Student: The target is a bacterial DUF2442 domain-containing protein: MKYVIVEVIPLSGLRLQVRLTDDQELTLNLEPLIQSRDAYWRLRQERYFRQVSIDPIGGICWPEGEDLVPDGLERYVISVPQN

The starting design is a 94-residue minibinder: DLDNRLVTARVIAIAVEDGEEVEREADIEVPAKALKSNRILVNPTLKEFIRRMFPGSSVREMTVFISVAGRKFLVDVYLDENGNLESFHIREIN

Predicted structure:
Amino acid sequence: MKYVIVEVIPLSGLRLQVRLTDDQELTLNLEPLIQSRDAYWRLRQERYFRQVSIDPIGGICWPEGEDLVPDGLERYVISVPQN
Amino acid sequence: DLDNRLVTARVIAIAVEDGEEVEREADIEVPAKALKSNRILVNPTLKEFIRRMFPGSSVREMTVFISVAGRKFLVDVYLDENGNLESFHIREIN
Repeated sequence: MKYVIVEVIPLSGLRLQVRLTDDQELTLNLEPLIQSRDAYWRLRQERYFRQVSIDPIGGICWPEGEDLVPDGLERYVISVPQN
Repeated sequence: DLDNRLVTARVIAIAVEDGEEVEREADIEVPAKALKSNRILVNPTLKEFIRRMFPGSSVREMTVFISVAGRKFLVDVYLDENGNLESFHIREIN
């Protein structure tokens, strides 16, 4: 099953803590994605990055139109919580 | 007159494929209720367009124009190494 994200919390260093429907919590490092994409220049500003939310179809998004499709986000996971 | 009616999104993409600029276009039908949110509109429209027009392609980025219901959008699109939609940046233009 694809990730179903119910909560997103911005962290420093272009990271996100996400909580899934099964209460699993993951930390995503988005620095490589954001630094390599010219369209994401606003996300490199921490005050803007912190405005992250979940969009109506379950993606991760920002106010000016940046959107991360939830498929494949596991490639950015840098910590897996212990059950 | 329900939001379940279909509307046609005209999609035009410009990408560099194997060092050559290519332009591909298609009409994609979407539910009219998708017009309520740029993200509801764009995500499935792009997925269907990429499936049809860039199957198995090594393209990783494209610039996409979408016209639908009198509205126009410019979208920077990023694909993963398998050619699937990974992320985008959408803005409405006039």

How does it sit?

Tutor: All structures and outcomes here are model predictions, and experiments might show something different. The binder's fifth strand, through Glu86, Phe88 and Ile90, pairs backbone to backbone with target Val69, Asp67 and Gly65. Binder Tyr78 lies against the target loop holding Arg37, Ala39 and Tyr40. Acidic binder residues meet target Arg75, while the binder's second helix reaches target Pro56, Ile57 and Asp67.

Student: What does E86V do?

Tutor: The mutant ranks lower than its parent, the best design so far. Binder Glu86 forms salt bridges with target Arg37 and Arg75 and a hydrogen bond with Tyr76. Valine keeps the backbone pairing and touches Arg75, but loses those polar links, which probably explains the drop.

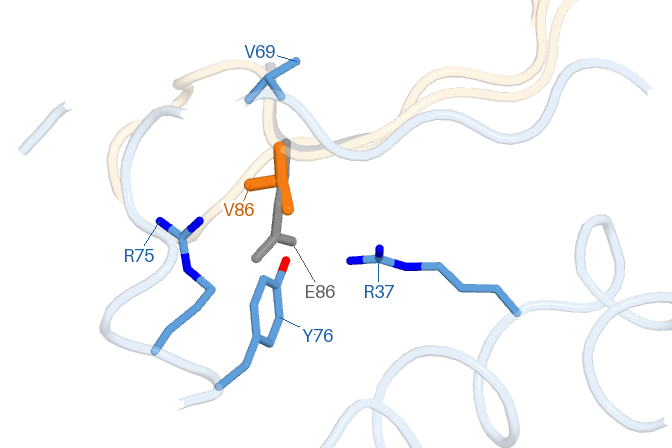
E86V near target Arg37, Val69, Arg75 and Tyr76, with the old side chain gray, the new one orange and target residues blue. Dashes in these pictures mark polar contacts in a single prediction; the text goes by what most predictions agree on, which may be fewer bonds.

Student: And E81L?

Tutor: It ranks about the same, so the parent stays. Binder Glu81, in a loop, also pairs with target Arg75, which leucine only grazes. That salt bridge seems dispensable.

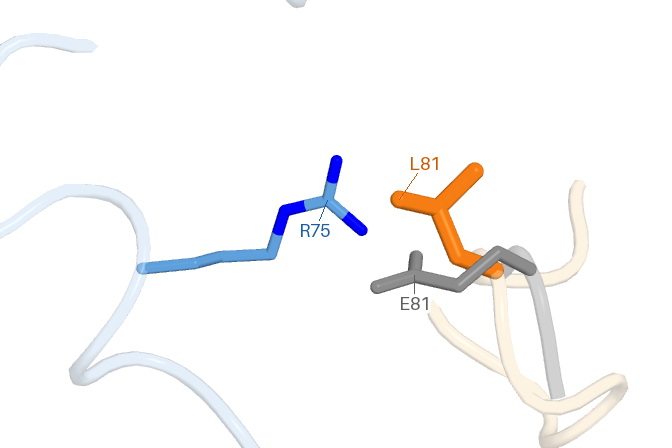
E81L beside target Arg75.

Student: What about Y78E?

Tutor: That ranks far lower. From the binder's fourth strand, tyrosine rests on target Arg37, Ala39 and Tyr40 and hydrogen-bonds to the Ala39 backbone. The mutant has no reliable placement, so blaming the missing ring is an inference.

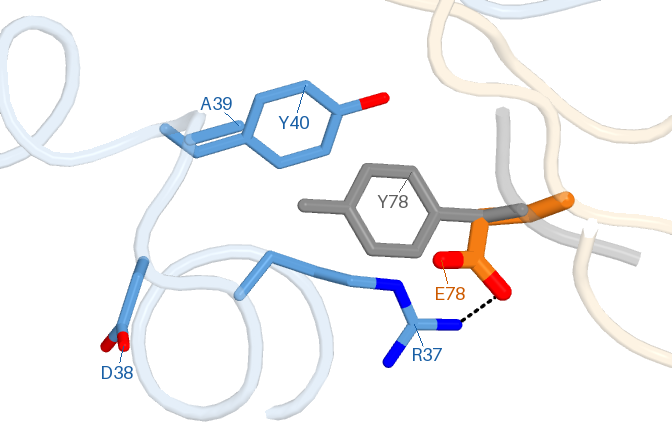
Y78E with target Arg37, Ala39 and Tyr40.

Student: How does R39Q fare?

Tutor: It comes out roughly level and is not kept. Binder Arg39, on the second helix, makes a salt bridge with target Asp67 and a hydrogen bond to the Trp62 backbone. Glutamine instead touches target Ile57, as binder Val42 now does, perhaps offsetting the loss.

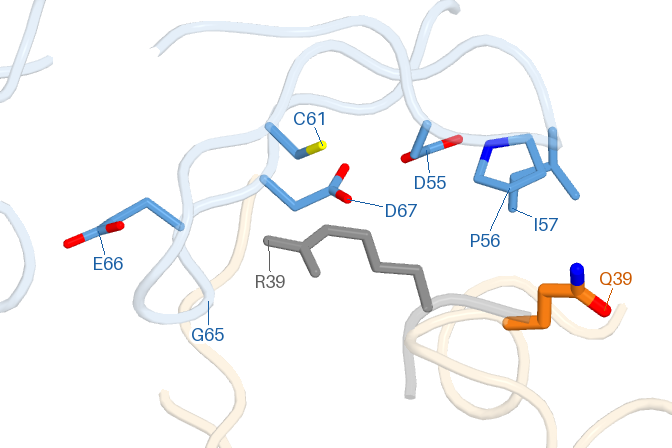
R39Q among target Asp55, Ile57, Cys61 and Asp67.

Student: What about N43H with H89R?

Tutor: The pair ranks higher and becomes the parent. On the helix, binder His43 keeps asparagine's contact with target Ile57 and adds Val69. On the fifth strand, Arg89 preserves histidine's contacts with target Ala39 and Glu64 through Glu66, though it approaches the like-charged target Arg42. Binder Lys47 loses its salt bridge to target Asp71. The added packing may help, but neither change can be credited alone.

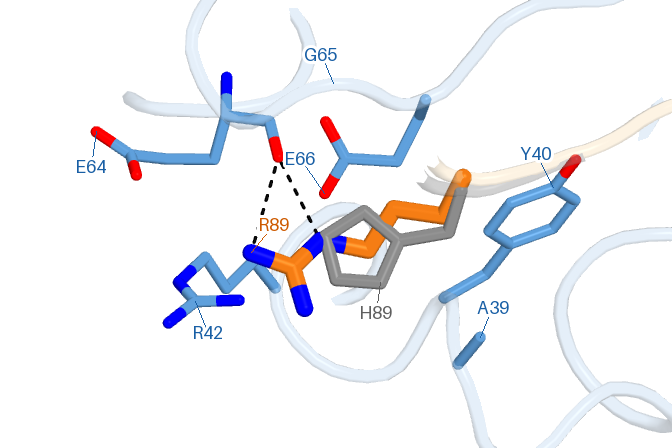
H89R near target Ala39, Arg42, Glu64 and Glu66.

Student: And K47R with S67E?

Tutor: The ranking hardly moves, and neither is kept. Binder Lys47 only brushes target Asp71, and arginine just skims Asp71 and Val69. Binder position 67 has no lasting target contact with either side chain.

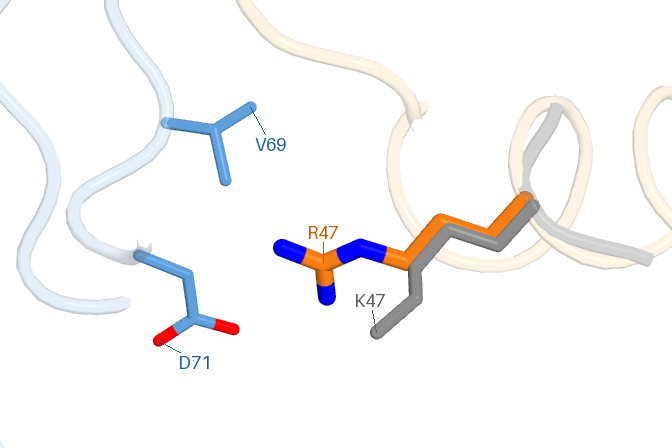
K47R near target Val69 and Asp71.

Student: What happens with E81M and F88R?

Tutor: This mutant ranks lower. Binder Met81 gives up a faint contact with target Arg75. Arg88 gains a salt bridge to target Asp67 but loses phenylalanine's packing against Val69, while binder Leu85 and Ile90 lose packing too. Since position 81 tolerates leucine, losing the ring is the likelier cause, though it is not isolated.

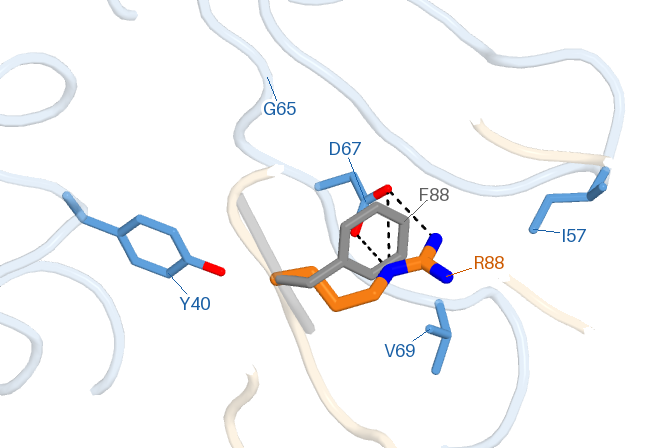
F88R with target Tyr40, Asp67 and Val69.

Student: And S87W?

Tutor: It ranks far lower. Binder Ser87, in the pairing strand, hydrogen-bonds to target Arg37 and Tyr40. Tryptophan reaches target Leu33 and Leu43 but forfeits those bonds, and binder Tyr78 loses its bond to target Ala39. The bulk probably disturbs a snug polar site.

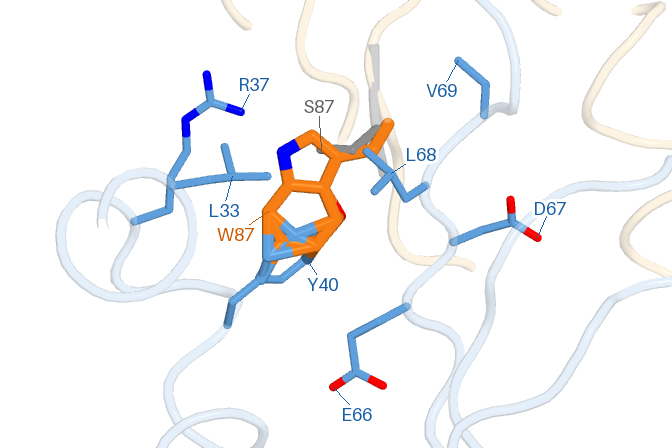
S87W among target Leu33, Arg37, Tyr40 and Leu68.

Student: What does R89F do?

Tutor: The rank is essentially unchanged, so binder Arg89 stays. Phenylalanine covers much the same surface, removing both the charge repulsion with target Arg42 and the hydrogen bond to the target's Glu64 backbone. Those effects may cancel.

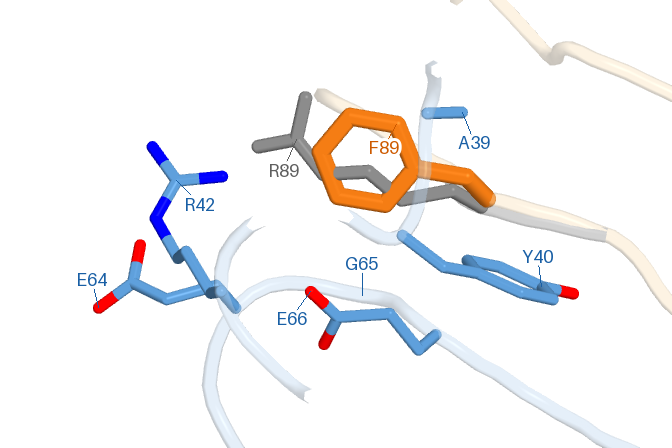
R89F near target Ala39, Arg42 and Glu64.

Student: How about Y78I with L85F?

Tutor: Together they rank far lower. Binder Ile78 still touches target Arg37 and Tyr40 but loses Ala39, while Phe85 meets target Val69 as leucine does. Binder Glu86 loses its salt bridges, and Ser87 its bond to target Arg37. New salt bridges from binder Lys47 and Glu61 apparently cannot compensate.

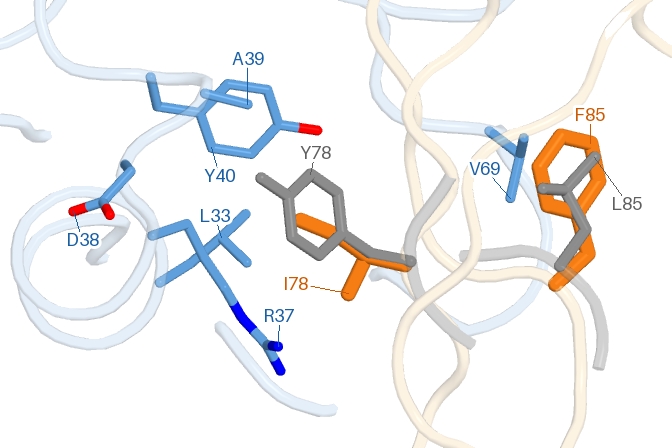
Y78I and L85F with target Arg37, Ala39, Tyr40 and Val69.

Student: And P44L?

Tutor: It ranks higher and is carried forward as the parent. Neither residue at this helix position steadily touches the target. Nearby, binder Arg39 gains contact with target Gly65 and binder Ile40 with target Ile57, while binder His43 leaves target Val69. Replacing proline may let the helix settle differently, but the contacts give no clear explanation.

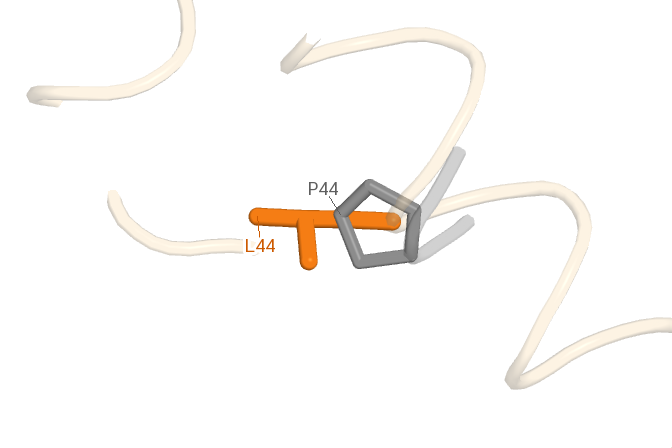
P44L, with no target residue close enough to be drawn.

Student: What about Y78F with R89N?

Tutor: That combination ranks lower. Binder Phe78 retains the ring packing but has no hydroxyl to bond with the target's Ala39 backbone. The shorter Asn89 contacts only target Glu66, giving up Ala39, Glu64 and Gly65. Either loss could matter.

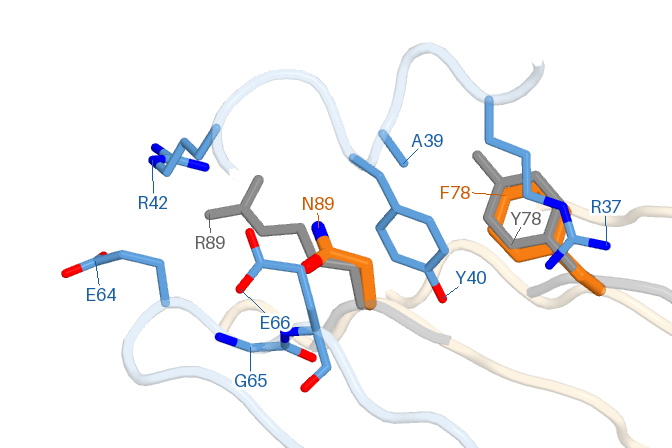
R89N and Y78F with target Arg37, Ala39, Tyr40 and Glu66.

Student: What comes of E86K?

Tutor: The mutant ranks far lower, and cannot be placed on the target with confidence. Lysine puts a positive charge where glutamate pairs with target Arg37 and Arg75, so repulsion is a plausible reason.

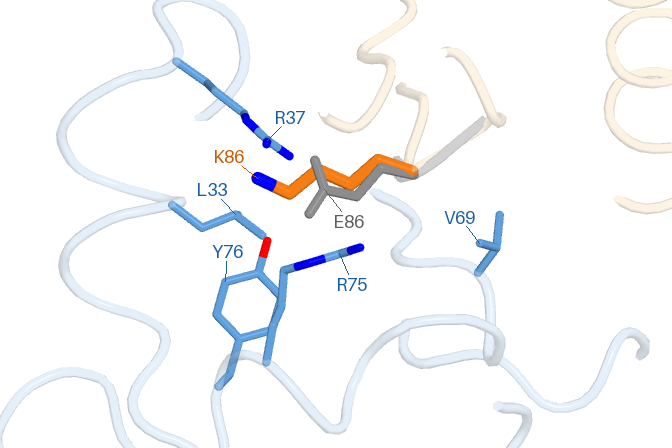
E86K laid onto the parent's pose, near target Arg37, Arg75 and Tyr76.

Student: And E86L?

Tutor: Leucine ranks lower. Like valine, it keeps the backbone bond to target Val69 and leans on Arg75, but a hydrocarbon cannot replace the carboxylate's polar bonds. Binder Lys47 regains its salt bridge to target Asp71, apparently not enough to compensate.

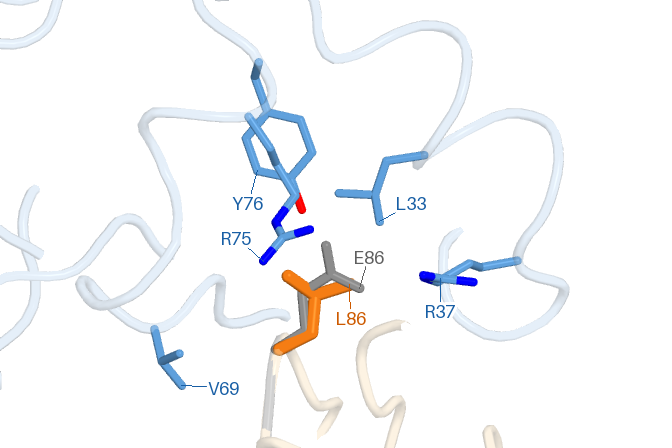
E86L beside target Arg37, Val69, Arg75 and Tyr76.

Student: How do E86F and R89Q fare together?

Tutor: They rank far lower, with no dependable pose from which to read contacts. Losing binder Glu86's salt bridges would fit the other mutants there, but Gln89 may contribute.

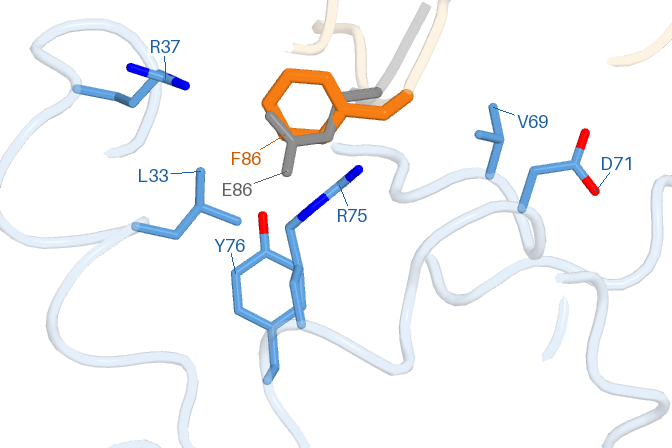
E86F with target Arg37, Arg75 and Tyr76.

Student: What does Y78Q do?

Tutor: It ranks far lower than the parent. Glutamine touches target Arg37 and hydrogen-bonds to Tyr40, but loses Ala39. Binder Arg89 also loses target Ala39, and binder Ser87 its bond to target Arg37, suggesting that tyrosine supports its neighbours' contacts too.

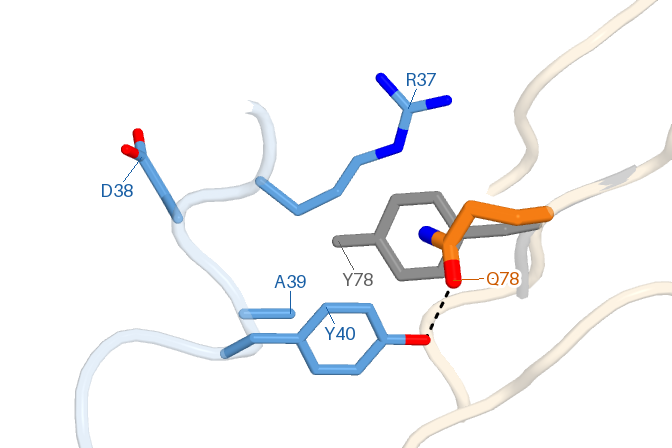
Y78Q near target Arg37, Ala39 and Tyr40.

Student: And F88M?

Tutor: This one ranks lower. Methionine preserves the backbone bonds to target Tyr40 and Asp67 but misses Val69, and binder Ile90 stops packing against target Gly65. Arginine at binder position 88 shares those losses, so a broad ring probably fills this space better than a flexible chain.

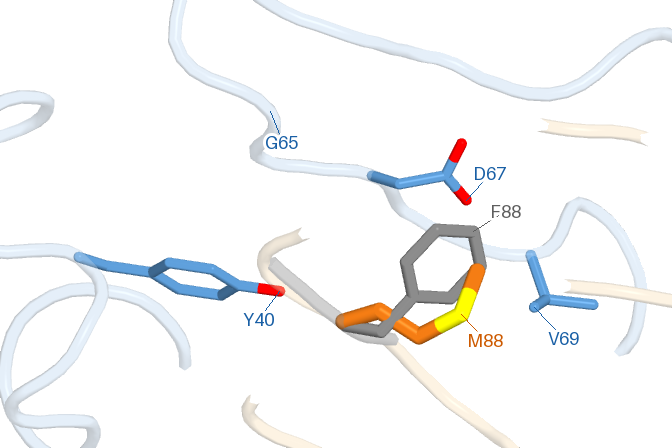
F88M with target Tyr40, Gly65, Asp67 and Val69.

Student: Which design is best overall?

Tutor: The one carrying N43H, P44L and H89R, which ranks far higher than the start and has a confidently predicted interface: DLDNRLVTARVIAIAVEDGEEVEREADIEVPAKALKSNRILVHLTLKEFIRRMFPGSSVREMTVFISVAGRKFLVDVYLDENGNLESFRIREIN

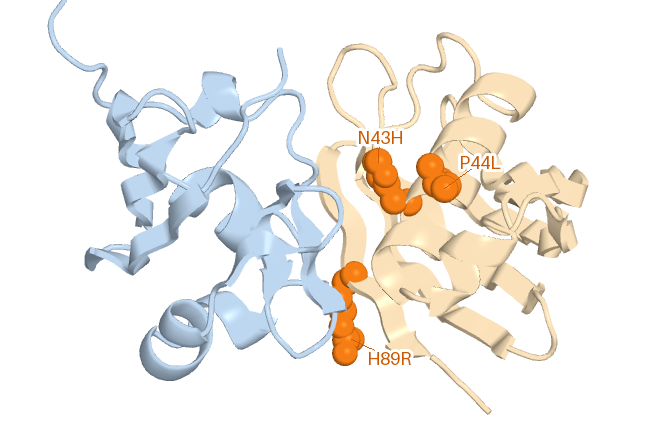
The final complex, with the target pale blue, the binder pale orange and the side chains changed by N43H, P44L and H89R as orange spheres.

Student: So what does this target want from a binder?

Tutor: The predictions favor a strand paired along target Gly65 to Val69. On it, they favor glutamate at binder position 86 for target Arg37, Arg75 and Tyr76, a small polar serine at 87 for target Arg37 and Tyr40, and phenylalanine at 88 against target Val69. Alongside, binder position 78 suits tyrosine, with its ring on the target loop and a hydrogen bond to Ala39.

They also favor leucine over proline at binder position 44, and His43 together with Arg89, while positions 39, 47, 81 and 89 show some latitude. What to avoid is a hydrophobic or positive residue at 86, a nonaromatic one at 78, great bulk at 87, and a flexible chain in place of the ring at 88.